Biochemist: The target is thiopurine S-methyltransferase from Azotobacter vinelandii.

Target sequence: MHEDFWQARWARDEIGFHQAQVNPYLSRHWPTLGLAPGSRVLVPLCGKSLDLAWLAGQGFAVLGVELAEKAVRDFFDEQRLIPQVDSQGVFRVYRVGSLEIRCGDFFALSAADVADCRGLYDRAALIALPTEMRERYAAHLSAILPSGCRGLLVCLDYDQTRMGGPPFAVDDHEVRRLLGTDWQVRLLEAPDVLRENWKFLQRGLDRLEERVYRLERR

Starting minibinder: MPLTPEQRRSIEQYIEMLEEVLEGYPPGSENANIIRELIEEYEEILEENDGDFDDIEAMYYLTRYFYKNR

Predicted structure:
Amino acid sequence: MHEDFWQARWARDEIGFHQAQVNPYLSRHWPTLGLAPGSRVLVPLCGKSLDLAWLAGQGFAVLGVELAEKAVRDFFDEQRLIPQVDSQGVFRVYRVGSLEIRCGDFFALSAADVADCRGLYDRAALIALPTEMRERYAAHLSAILPSGCRGLLVCLDYDQTRMGGPPFAVDDHEVRRLLGTDWQVRLLEAPDVLRENWKFLQRGLDRLEERVYRLERR
Amino acid sequence: MPLTPEQRRSIEQYIEMLEEVLEGYPPGSENANIIRELIEEYEEILEENDGDFDDIEAMYYLTRYFYKNR
């Protein structure tokens, strides 16, 4: 059965990776958000994440935003694809099928740009940012995304006095401080993953939680 | 996977850029600490020869952010 471009590539095993390389919290929890097929999904600070290809392969219209043009080009090169490249305002826009990556500053993204977004996937974006920038990011995200937008947020919690980041520790209190006014915030799981993370073990941490949240824009 | 020569060059360039930016901040300031930790993380990637480091794109974003706002 042949659906859209990205779904067909997954069916033909042409993505260049297997299920184990997709973030397991994404594959586990994304279906539970109840987003309609074809929904537009924002992925901020996406890098060259294979999660973009997974979301597109699930039938979603993916909008990635990434500042580093090398990361954008590497994403498509690794997929062995030549994207259509255009300009929109300050963004260079790279597109194949239902997947679009806008290369530029996330803070230049407007409410008009994402008015039709019904989904949000934030992994390695919020926790990549130091405190002041994280506050601006969360405020901007809340200002541009429409009411009813549902999302998945993955954070880390650890003793930041033992390790400075990036990635940064963003505990439950900070998640709710940054997002709780404009979003319903629900913790889905918070496993301690320290034993799987040699770098953090070497820093003498005794706890490392990956905290996974469901978000819904009020 | 090992770092490619291009990845290694990029990381070395970003370290150099961050060292320049760091001189513009008071020692011990929050930004100076963040920049120093970012440099340290890049140096660890080079030492471990780790071409598969998951957070590298976020690190590139921060590097460009700090350099742009120097």
């Amino acid at each position: 059965m042949h659906e859209d471009f990205w779904q067909a590539r997954w069916a033909r095993d042409e993505i260049g990776f297997h299920q184990a390389q997709v973030n397991p919290y994404l594959s586990r929890h994304w279906p539970t958000l109840g987003l309609a097929p074809g929904s537009r999904v924002l992925v901020p600070l996406c890098g060259k994440s294979l999660d973009l290809a997974w979301l597109a392969g699930q039938g979603f219209a993916v909008l990635g935003v990434e500042l580093a043009e090398k990361a954008v080009r590497d994403f498509f090169d690794e997929q062995r694809l030549i994207p259509q490249v255009d300009s929109q305002g300050v963004f260079r826009v790279y597109r194949v099928g239902s997947l679009e990556i806008r290369c530029g500053d996330f803070f230049a993204l407007s409410a008009a740009d994402v008015a039709d977004c019904r989904g949000l996937y934030d992994r390695a974006a919020l926790i990549a940012l130091p405190t002041e920038m994280r506050e601006r990011y969360a405020a901007h995200l809340s200002a541009i995304l429409p009411s009813g937008c549902r999302g998945l947020l993955v954070c880390l919690d650890y003793d930041q006095t033992r390790m400075g980041g990036p990635p940064f520790a963003v505990d439950d209190h900070e998640v709710r401080r940054l997002l709780g006014t404009d979003w319903q915030v629900r913790l889905l799981e918070a496993p301690d993953v320290l034993r799987e993370n040699w770098k953090f073990l070497q820093r003498g941490l005794d706890r490392l939680e990956e905290r996974v949240y469901r978000l819904e824009r009020r | 996977m090992p770092l490619t020569p291009e990845q290694r060059r990029s990381i070395e360039q970003y370290i150099e850029m961050l060292e320049e930016v760091l001189e513009g901040y008071p020692p011990g300031s929050e930004n100076a600490n963040i920049i120093r930790e970012l440099i340290e993380e890049y140096e660890e990637i080079l030492e471990e020869n780790d071409g598969d480091f998951d957070d590298i794109e976020a690190m590139y974003y921060l590097t460009r952010y700090f350099y742009k706002n120097r």

Structural biologist: Every complex here is a model, and every binding outcome is predicted from those models rather than measured.

Biochemist: The first candidate has D55E and E57Q, in the binder's helix 3. What happens?

Structural biologist: The starting design has no reliable pose, so neither old residue has definite contacts. Predicted affinity stays equally poor, and the placement remains uncertain. The start is still our reference, the best design so far.

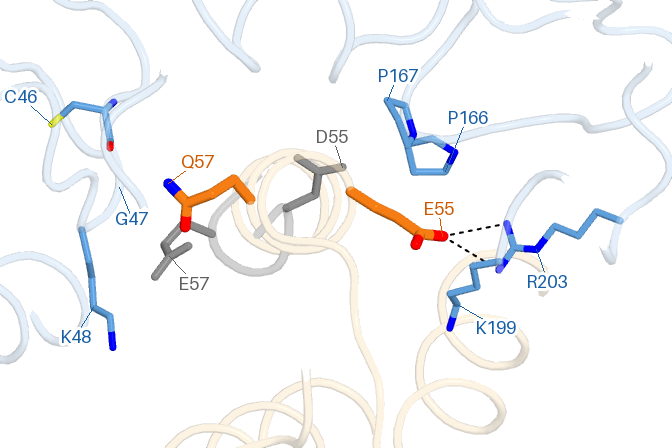
D55E and E57Q near target Gly47, Pro167 and Lys199, with old side chains gray, new ones orange and target residues blue. In every panel, a dashed line is a polar contact in that particular model; the description keeps to bonds found in a majority of the models.

Biochemist: What about E41K in helix 2, with E57N?

Structural biologist: Neither glutamate has an assignable partner. Predicted affinity is slightly higher, making this the reference, though there is still no settled pose to explain why.

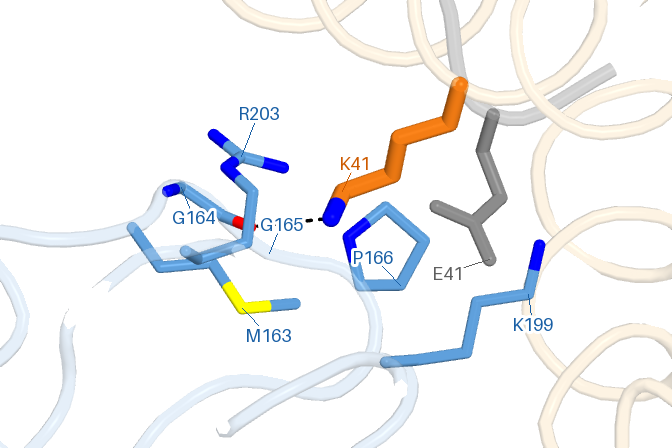
E41K beside target Gly164, Gly165 and Arg203.

Biochemist: And I34L, also in helix 2?

Structural biologist: Binder Ile34 has no dependable contacts. The edit lowers predicted affinity and is dropped. With both poses uncertain, the cause is unclear.

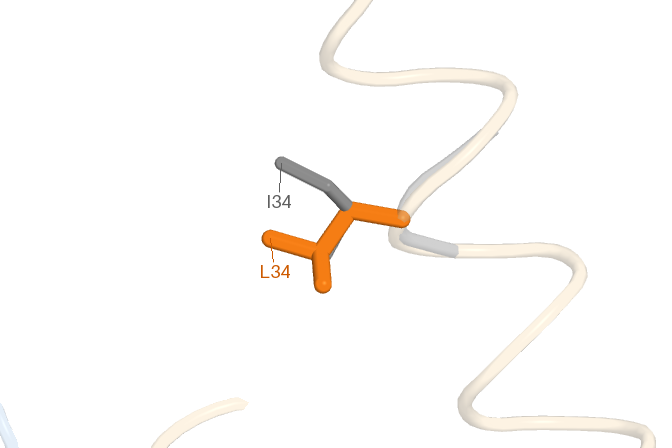
I34L, with the old binder overlaid on the new pose.

Biochemist: What does R64Y do in helix 3?

Structural biologist: Binder Arg64 cannot be placed reliably against the target. With tyrosine, predicted affinity is higher, and this becomes the reference. A defined pose emerges, with Tyr64 resting against target Leu67 and Ala68. That nonpolar patch probably suits an aromatic ring better than a flexible, charged side chain.

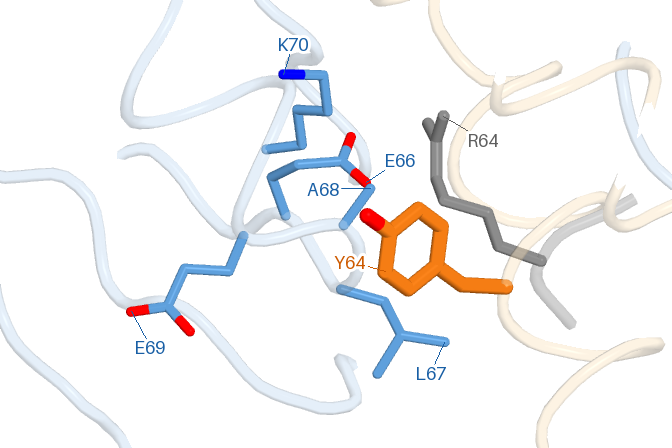
R64Y beside target Leu67 and Ala68.

Biochemist: How about D54K and I56Y, earlier in that helix?

Structural biologist: Binder Asp54 forms a salt bridge with target Arg123, while Ile56 contacts target Ala124, Ile127 and Pro167. Predicted affinity is probably lower, so the reference stands. In a shifted pose, Lys54 hydrogen-bonds to target Asn197 and Tyr56 finds no lasting partner. Losing either the charge pair or the packing could matter.

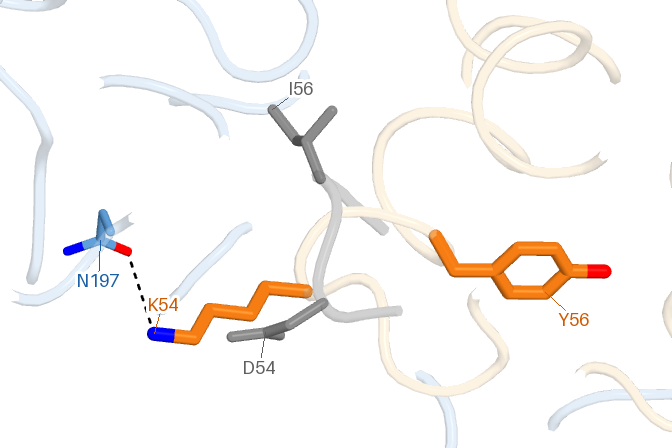
I56Y and D54K with target Asn197, the old binder overlaid on the new pose.

Biochemist: And E6N in helix 1, with A58I in helix 3?

Structural biologist: Binder Glu6 lies near the similarly charged target Asp74, and Ala58 shares a backbone hydrogen bond with target Ala124. This candidate has lower predicted affinity and is set aside. Its pose is uncertain. Isoleucine may crowd a close backbone approach, but the edits aren't separated.

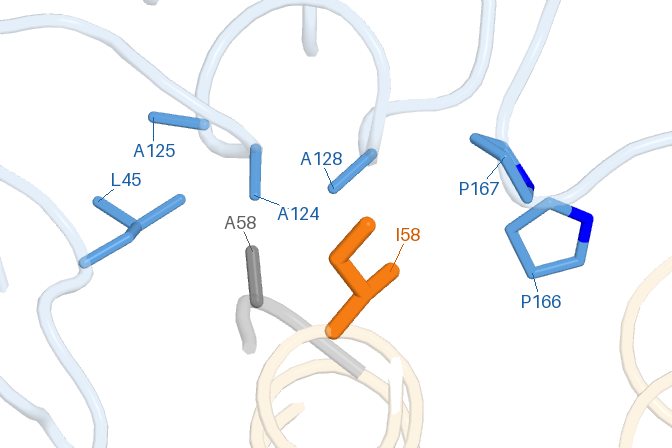
A58I among target Ala124, Ala128 and Pro167.

Biochemist: What comes of E12R with I34T?

Structural biologist: Binder Glu12, in helix 1, has no consistent contact, and Ile34 leans on target Pro130. Predicted affinity is about unchanged, so neither edit is kept. The binder shifts: Thr34 meets target Phe168, Arg12 stays free, and binder Glu30 takes over at Pro130. The gains may simply offset the losses.

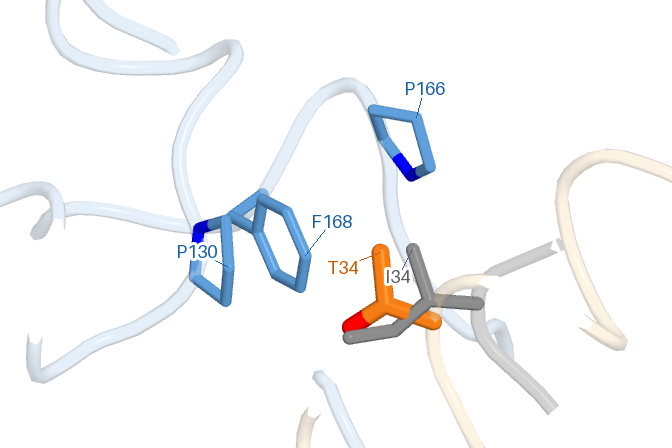
I34T with target Pro130, Pro166 and Phe168.

Biochemist: Then Q7H with Y64F?

Structural biologist: Binder Gln7, in helix 1, grazes target Lys48 and Glu78, while Tyr64 covers target Leu67 and Ala68. Predicted affinity comes out lower, and the reference holds. Phe64 keeps that packing and His7 only brushes the surface, but the pose moves and hydrogen bonds to target Lys70 and Gln21 disappear. We can't blame the missing hydroxyl alone.

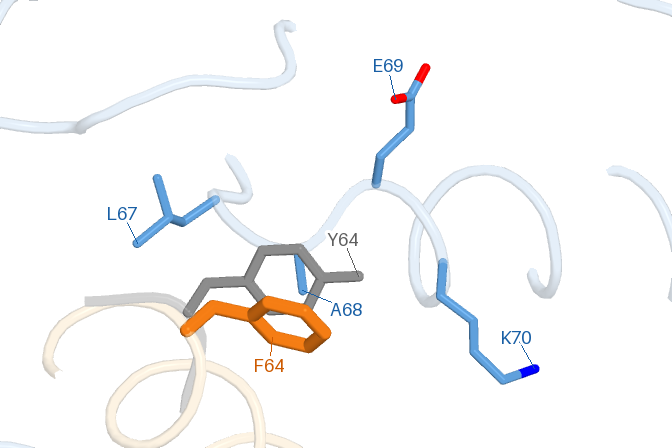
Y64F next to target Leu67 and Ala68.

Biochemist: Suppose the edits are K41V, G51N and K68L?

Structural biologist: Binder Lys41 sits near positively charged target Arg203, loop residue Gly51 has no regular partner, and Lys68 in helix 3 skims target Leu67. Together the edits lower predicted affinity and are discarded. No clear pose remains, so contacts cannot identify the cause.

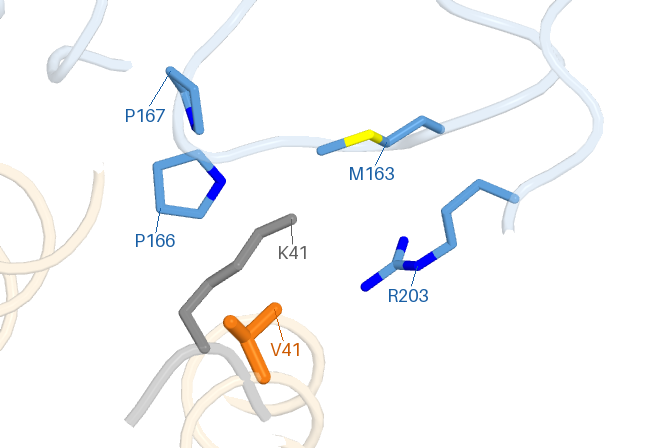
K41V near target Pro166, Pro167 and Arg203.

Biochemist: What about L38F, G51H and Y64D?

Structural biologist: Binder Leu38, in helix 2, touches target Pro166, Gly51 is free, and Tyr64 lies over target Leu67 and Ala68. Predicted affinity is far lower, leaving the reference in place. The pose becomes unreliable. Putting a charge on that nonpolar patch is a plausible cause, though the other edits may contribute.

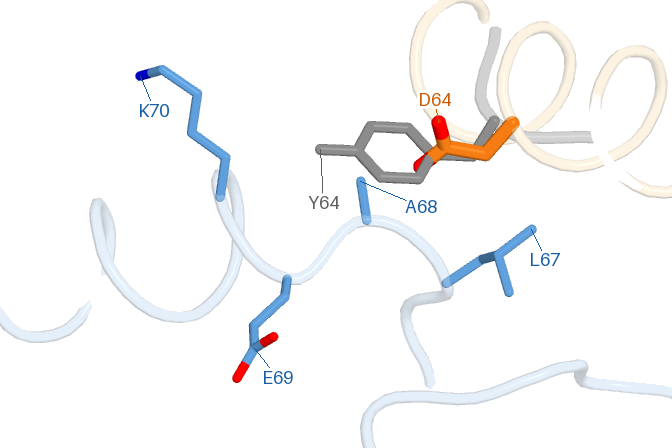
Y64D alongside target Leu67, Ala68 and Glu69.

Biochemist: And the helix 3 neighbors, Y60W and Y61V?

Structural biologist: Binder Tyr60 contacts target Gly47 and Ala71. Tyr61 nestles among target Leu45, Leu67, Leu129 and Met133, and hydrogen-bonds to Asp105. The pair probably lowers predicted affinity and isn't adopted. As the binder repositions, Trp60 meets target Ala68 and Ala71, and Val61 meets target Leu45 and Ala128. Valine may underfill the space, or tryptophan may fit awkwardly.

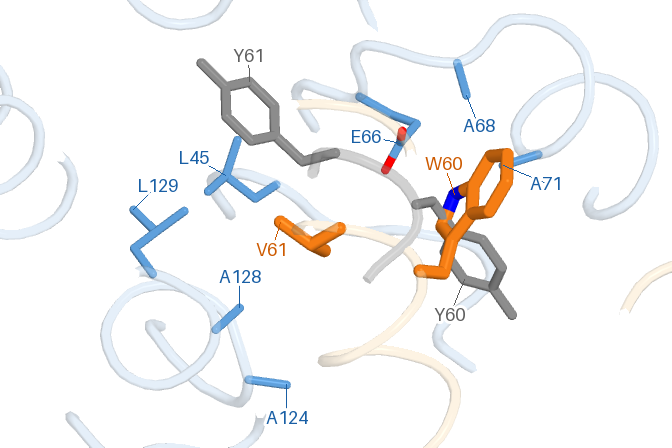
Y61V and Y60W with target Leu45, Ala68, Ala71 and Ala128.

Biochemist: How do K41E and L62V fare?

Structural biologist: Binder Lys41 is close to target Arg203, and Leu62 in helix 3 fits against target Pro130, Met133 and Pro166. Predicted affinity is much lower, so both are rejected. There is no trustworthy pose, although glutamate might be expected to suit arginine. Valine may lack leucine's reach, but its effect isn't isolated.

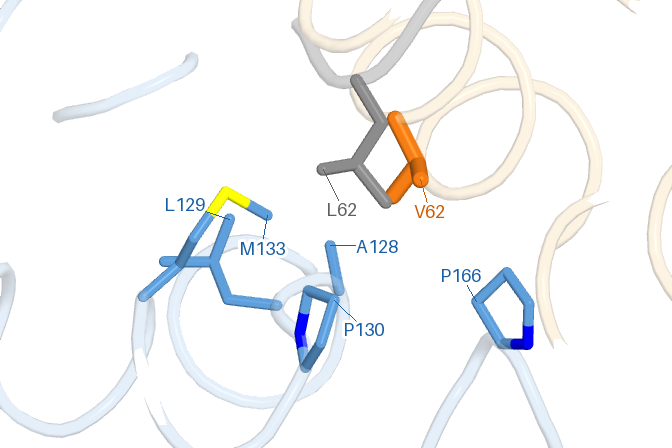
L62V among target Pro130, Met133 and Pro166.

Biochemist: What of Y61F with N69D?

Structural biologist: Binder Tyr61 has its nonpolar contacts and its bond to target Asp105, while Asn69, late in helix 3, has no stable partner. This gives far lower predicted affinity, and the reference stays. The placement is again uncertain. Phenylalanine cannot make that bond, and the added negative charge might be repelled by Asp105; either could contribute.

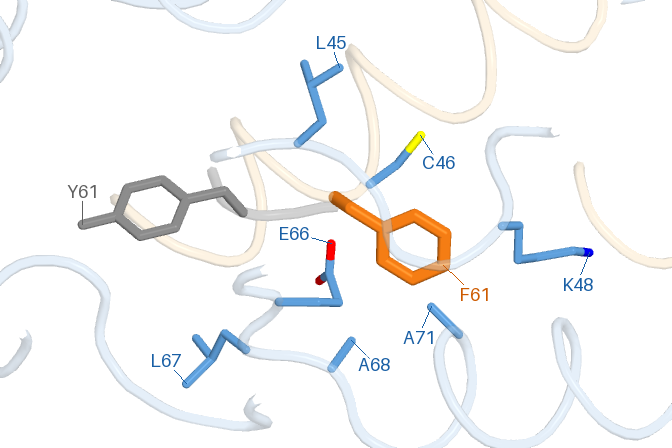
Y61F near target Leu45, Glu66 and Leu67.

Biochemist: And D55E with Y61I?

Structural biologist: Binder Asp55 only just reaches target Arg123, and Tyr61 occupies the patch around target Leu45. Predicted affinity is higher, so this is the new reference. In a shifted pose, Glu55 contacts target Pro167 and forms a salt bridge with Lys199, while Ile61 sits against target Leu45 and Ala128. Tyrosine is therefore dispensable here, perhaps because the new charge pair and compact packing compensate.

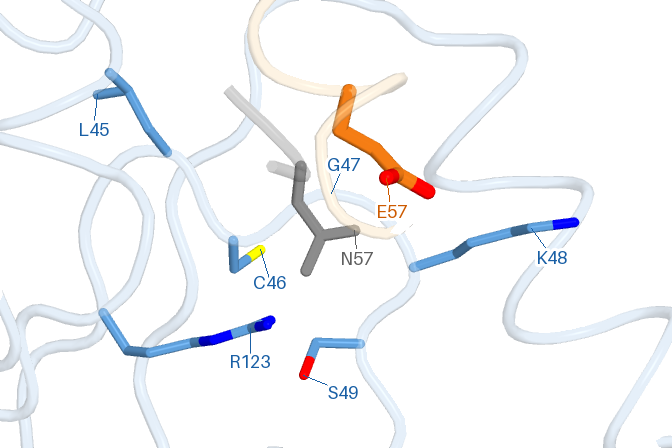
N57E beside target Cys46, Gly47 and Lys48.



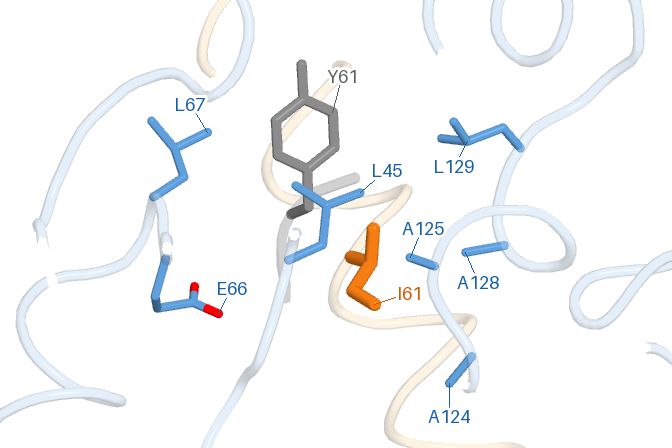
Y61I among target Leu45, Ala128 and Leu129.

Biochemist: One candidate comes just before that pair and is compared with the earlier reference, which still has Asp55 and Tyr61. What do its edits, E44R and N57E, do?

Structural biologist: There, binder Glu44 in helix 2 forms a salt bridge with target Arg203, and Asn57 touches target Gly47. Predicted affinity is lower, and neither edit is carried forward. Glu57 still meets Gly47 in an altered pose, but Arg44 lies against Arg203, probably turning attraction into repulsion.

Biochemist: Returning to the reference with Glu55 and Ile61, what about K41M, N57Q and N69Y?

Structural biologist: Binder Lys41 hydrogen-bonds to the backbone of target Gly164 and touches Gly165, with Arg203 nearby. Binder Asn57 and Asn69 have no persistent contacts. Predicted affinity is far higher, and all three edits are kept. Met41 lies across target Gly165 and Pro166, presumably relieving charge repulsion. Gln57 contacts target Gly47 and hydrogen-bonds to the backbone of Cys46 and Lys48. Tyr69 hydrogen-bonds to target Asp105 and rests on Phe107. Any of them could contribute.

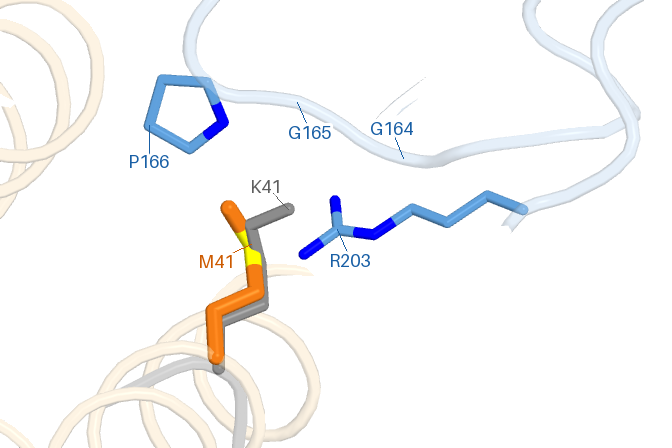
K41M beside target Gly165, Pro166 and Arg203.

Biochemist: Which design is best overall?

Structural biologist: That last candidate, with a confidently modeled interface and far higher predicted affinity than the start. It carries E41M, D55E, E57Q, Y61I, R64Y and N69Y. D55E and E57Q change nothing in the starting design's prospects, suggesting that an edit's value depends on the surrounding interface.

Final sequence: MPLTPEQRRSIEQYIEMLEEVLEGYPPGSENANIIRELIEMYEEILEENDGDFDEIQAMYILTYYFYKYR

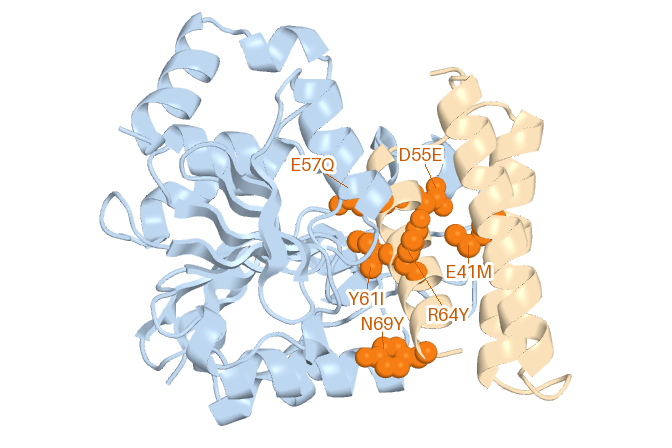
The final complex, target pale blue and binder pale orange, with side chains that differ from the start as orange spheres.

Biochemist: So what does this target want from a binder?

Structural biologist: The predictions favor a largely nonpolar face on helix 3. Binder Tyr64, against target Leu67 and Ala68, is the one gain traced to a single edit. Binder Ile61, Leu62 and Tyr65 cover the surface around target Leu45, Ala128 and Met133, while Ile34, Leu38 and Met41 in helix 2 cover target Pro130 and Pro166.

Around that core, they favor matched polar groups: binder Gln57 for the target's Cys46 to Lys48 backbone, Tyr69 for target Asp105, and the acidic Glu44, Glu48 and Asp54 for target Arg203, Lys199 and Arg123, respectively. They disfavor positive charge at binder positions 44 and 54, bulk at 58, a shorter side chain at 62, and aspartate at 64 or 69, although each of those warnings rests on combined edits.